Substitutions in a nanobody directed at an SMI1/KNR4 family protein

The target was an SMI1/KNR4 family protein from Pasteurellaceae, with the sequence: MKQFVEEMIQLGAIIKPAKEDEIVQVENTLGFSFSSEYKDYLLHFGVISYDAVEVYGLGVPESSYLNILNFIASRKEEGISLPLNSIPLSEIGDGQYYLYNNESKKILIWSSATETILEEKQISLEAFLKALFS

The starting binder, a nanobody numbered sequentially along its chain, was: QVQLVESGGGLVQAGGSLRLSCVVSGSIPDIDIMGWYRQAPGKQRELVAAILGDGSTIYVDSVKGRFTISKDNAKKTVYLQMNSLKPEDTADYFCNLASMAYGPISVWGQGTQVTVSS

No binding measurements enter this account, and every structure and outcome is a prediction.

The first variant carried S99->N in CDR3 and was strongly disfavored by the calculation. Binder S99 had only grazed target I14, yet with asparagine the nanobody could no longer be placed reliably on the target. So marginal a contact does not explain the size of the effect. The starting design remained the parent.

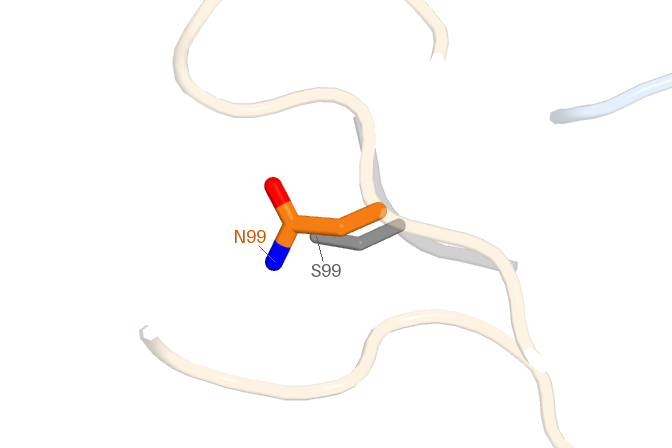
Binder substitution S99->N, with no target residue near enough to draw; in the close-ups the old side chain is gray, the new one orange and target residues blue. Each close-up shows one of several predicted models, with close polar atoms joined by dashes; a bond that most other predictions lack is treated as absent in the text.

In CDR2, L52->E was expected to hurt severely. Binder L52 had rested against I9 in a target helix, and the variant had no well-defined binding mode. A carboxylate is costly to bury against an aliphatic side chain, which suggests that this site needs a nonpolar partner.

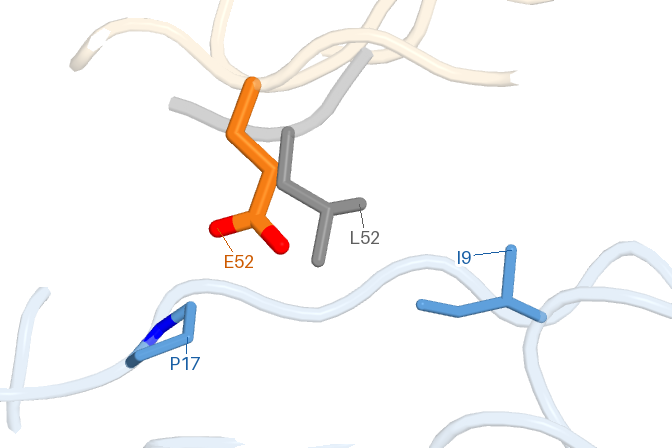
Binder substitution L52->E, shown with target I9 and P17.

The adjacent CDR3 substitutions A98->L and S99->F were together disfavored. In the parent, A98 lay against target I14 and S99 brushed the same residue, whereas the variant's placement was uncertain. The added hydrophobic bulk may have fitted this target loop poorly, although the contribution of each substitution could not be separated.

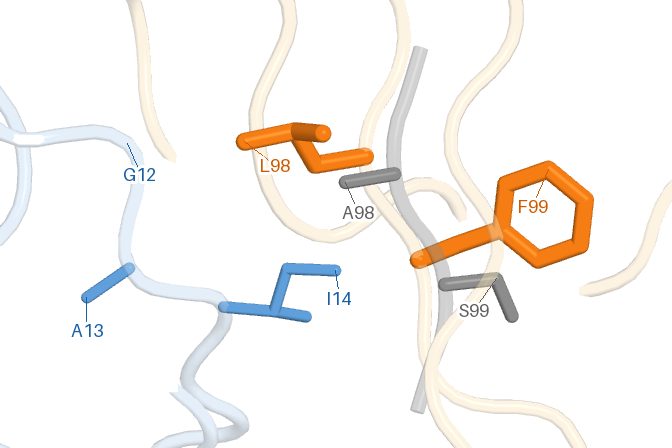
Binder substitutions A98->L and S99->F, shown with target G12, A13 and I14.

Combining M100->W with A101->G in CDR3 gave a strongly disfavored variant. Binder M100 had nestled among target I14, K16, V47, I48, S49 and L66, while A101 lightly touched target K16, P61 and S64. No dependable complex was predicted after the change. A rigid indole may not fit where flexible methionine did, and glycine may also have loosened the loop.

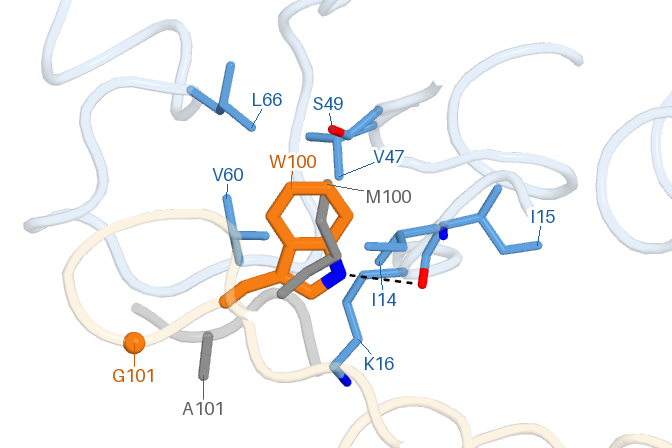
Binder substitutions M100->W and A101->G, shown with target I14, I15, K16, V47, S49, V60 and L66.

The CDR3 pair S99->A and G103->M was expected to hurt greatly. Binder S99 and G103 had made only glancing contact with target I14 and Y65, respectively, so the contacts do not explain why the variant lacked a reliable orientation. An effect on loop shape is possible, since glycine permits backbone conformations that methionine resists.

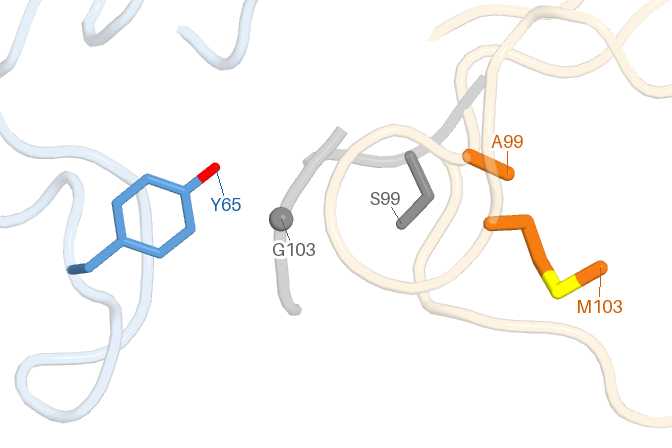
Binder substitutions S99->A and G103->M, laid onto the parent's pose, with target Y65.

With I58->L in CDR2 and A101->D in CDR3, the prediction was essentially unchanged. Binder L58 retained the contacts of isoleucine with target E6 and I9. Unlike the loosely engaged alanine, binder D101 formed a salt bridge with target K16, lay against P61 and made a backbone hydrogen bond to S64. Binder Y102 also gained contact with target P61 and S64, while binder M100 lost its contact with target K16. The new interactions brought no net advantage, and neither substitution was kept.

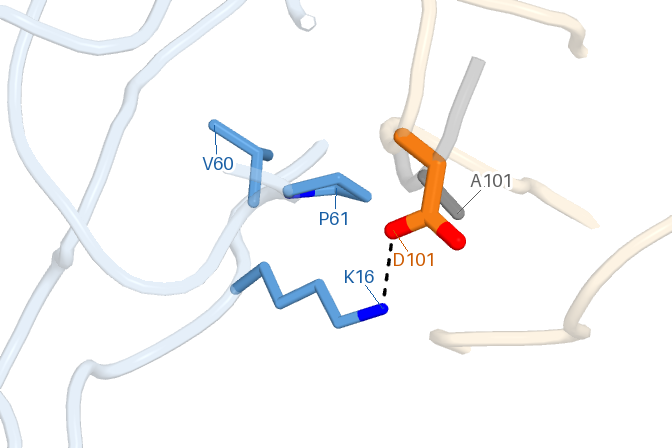
Binder substitution A101->D, shown with target K16, V60 and P61.

A variant joining D30->I in CDR1 to A98->L in CDR3 was heavily disfavored. Binder D30 had been just within reach of target K16, and A98 had contacted target I14; the variant could not be positioned with confidence. Removing a negative charge near the lysine may have contributed, but leucine at binder position 98 had already appeared in a disfavored pair and could share the responsibility.

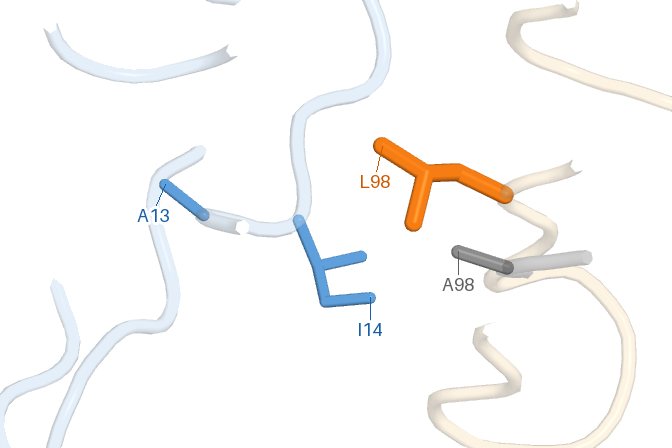
Binder substitution A98->L, shown with target A13 and I14.

Introducing D32->W in CDR1 with M100->Y in CDR3 was expected to do considerable harm. Binder D32 had formed a salt bridge with target K16, and M100 had occupied the largely nonpolar patch around target I14, V47, I48 and L66. The aromatic replacements yielded no trustworthy arrangement. Loss of the charge pair, a poorly fitting ring at binder position 100, or both could account for this.

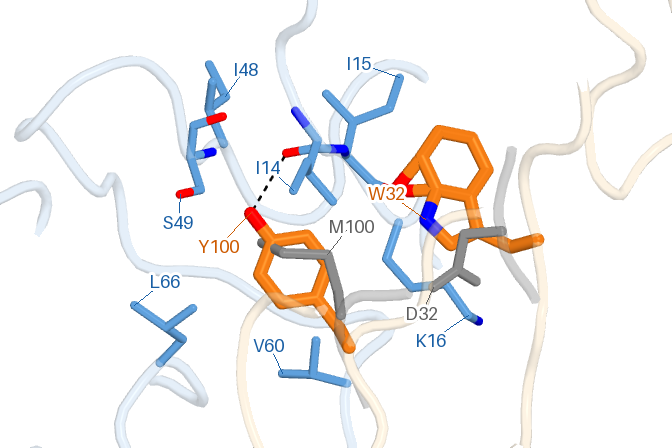
Binder substitutions M100->Y and D32->W, shown with target I14, I15, K16, I48, S49, V60 and L66.

The single CDR2 substitution I58->N was disfavored by the calculation. Binder I58 had leaned on E6 and I9 of the target helix, and with asparagine the binding mode became uncertain. Because leucine had preserved those contacts, the likely requirement was an aliphatic surface, which a short polar amide could not supply.

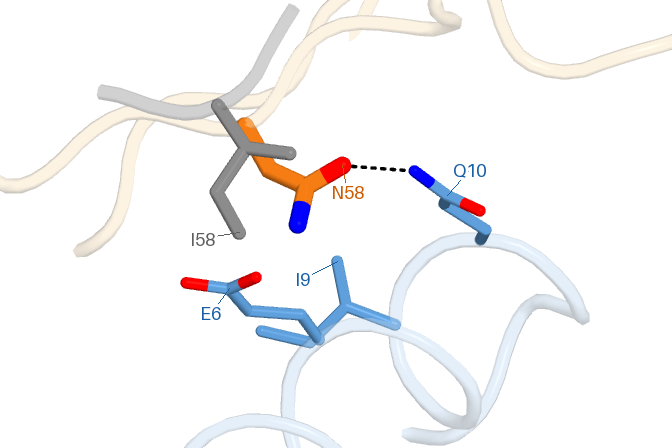
Binder substitution I58->N, shown with target E6, I9 and Q10.

The single CDR3 substitution A101->T was favored by the calculation. Where alanine had only skimmed target K16, P61 and S64, threonine settled against P61. Its small, branched side chain plausibly closed a gap beside the proline ring. This variant became the parent.

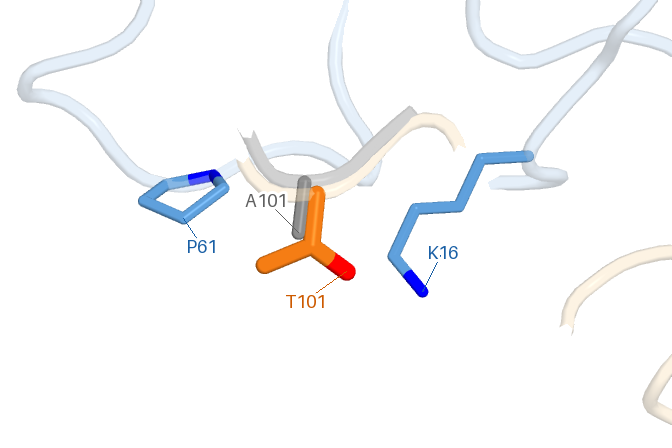
Binder substitution A101->T, shown with target K16 and P61.

Together, D54->S in CDR2 and A98->K in CDR3 were expected to help. Binder position 54 had no persistent target contact before or after, whereas K98 kept the contact of alanine with target I14 and extended to G12. The long, unbranched lysine may follow this target loop more readily than leucine would. The pair also made the binder more positive, however, and the gain could not be assigned to either substitution. Both were carried forward.

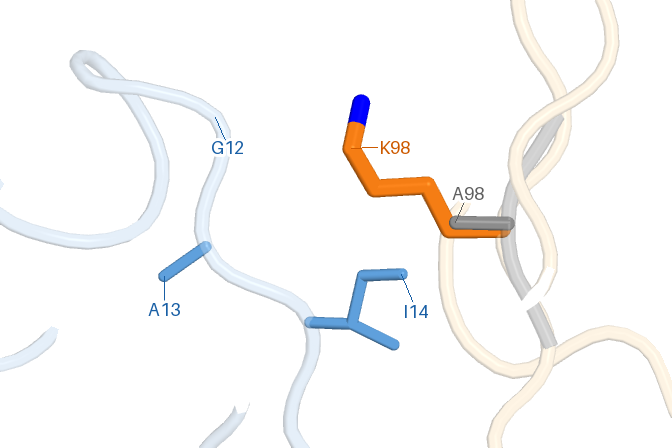
Binder substitution A98->K, shown with target G12, A13 and I14.

On this parent, I58->Q in CDR2 with G103->M in CDR3 was strongly disfavored. Binder I58 had contacted target E6 and I9, and G103 had lain at the edge of target Y65; the variant had no convincing placement. A polar amide at binder position 58 recalled the asparagine result, but G103->M had also featured in a disfavored pair, so either could have been responsible.

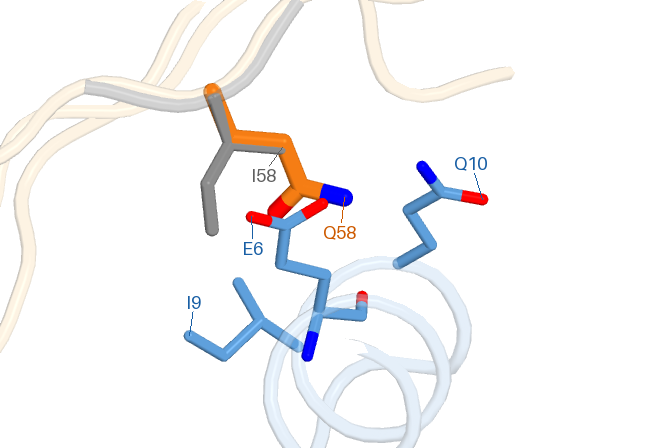
Binder substitution I58->Q, laid onto the parent's pose, with target E6, I9 and Q10.

Pairing S56->D with I58->Q, both in CDR2, was expected to hurt badly. Binder S56 had made no lasting contact with the target, in contrast to I58 against target E6 and I9, and the variant's complex was poorly defined. Loss of nonpolar contact with the helix was the simplest reading, although the added charge may also have mattered. The parent was retained.

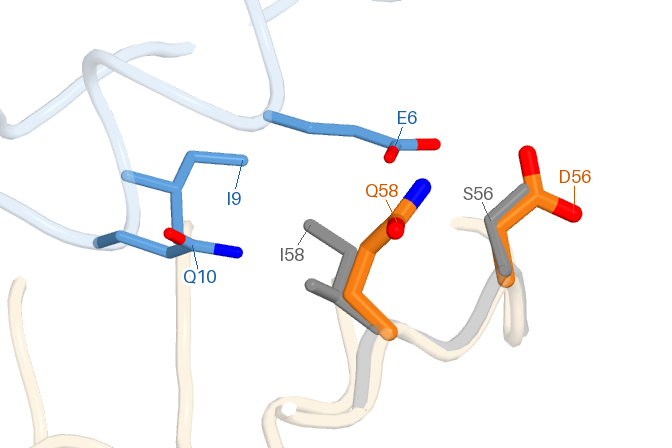
Binder substitutions I58->Q and S56->D, laid onto the parent's pose, with target E6, I9 and Q10.

The variant carrying G53->A in CDR2 and S106->E in CDR3 was favored. Binder position 53 did not consistently touch the target with either residue, and E106 gave up the faint contact that serine had made with target I14. The contacts therefore do not explain the gain, which might reflect loop conformation or overall charge. Both substitutions entered the parent.

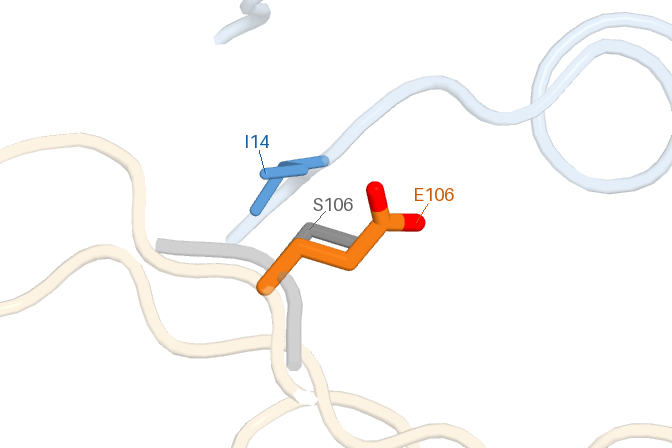
Binder substitution S106->E, shown with target I14.

Taken together, D32->E in CDR1 and S99->D in CDR3 were expected neither to help nor to hurt. The longer binder E32 kept the salt bridge to target K16 and reached I15 and P17, while binder D99 formed its own salt bridge with that lysine in place of serine's light touch on target I14. Binder I33 and Y102 gained contact with target I9 and P61, respectively. These gains were perhaps offset as binder M100 lost contact with target K16 and V60, and binder P104 with target S49. Neither substitution was kept.

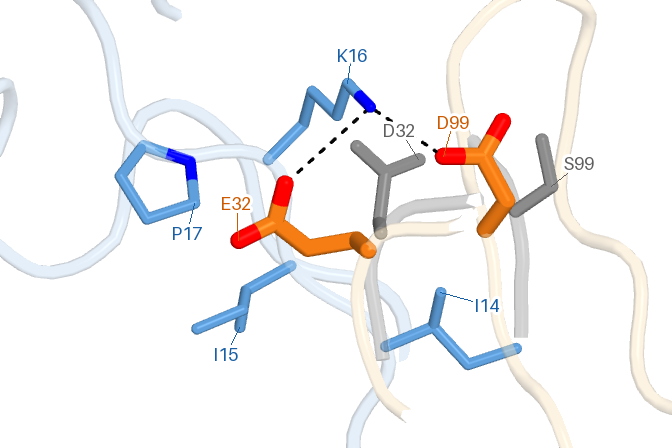
Binder substitutions D32->E and S99->D, shown with target I14, I15, K16 and P17.

The best design thus carried G53->A, D54->S, A98->K, A101->T and S106->E. It was strongly favored over the starting nanobody, and its interface was predicted with confidence.

Its sequence was: QVQLVESGGGLVQAGGSLRLSCVVSGSIPDIDIMGWYRQAPGKQRELVAAILASGSTIYVDSVKGRFTISKDNAKKTVYLQMNSLKPEDTADYFCNLKSMTYGPIEVWGQGTQVTVSS

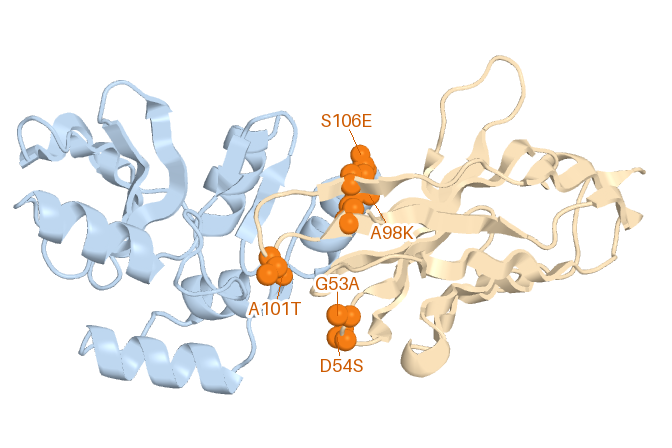
The whole final complex, with the target pale blue, the binder pale orange and side chains that differ from the start as orange spheres.

Overall, the predictions favored a binder that combined nonpolar contact with acidic partners for target K16. Along the target helix, binder L52 and I58 met I9, with I58 also reaching target E6 and framework L47 meeting target Q10. Aliphatic side chains suited binder positions 52 and 58. Flexible methionine suited binder position 100, where it lay among target I14, K16, V47, I48, S49, V60 and L66. In the final complex, target K16 formed salt bridges with binder D30 and D32 and a hydrogen bond with binder T101. That small polar residue also rested on target P61 and was the only substitution favored in isolation. Binder K98 provided a long, flexible chain along target G12, A13 and I14.

The predictions argued against a carboxylate at binder position 52, a polar amide at 58 and asparagine at 99. With less certainty, because they were tested only in pairs, they also argued against aromatic residues at 100, leucine at 98, methionine at 103 and hydrophobic replacement of D30 or D32. Further salt bridges to target K16 brought no predicted benefit in variants where binder M100 also lost contacts, which suggests preserving the methionine's fit before adding interactions around it.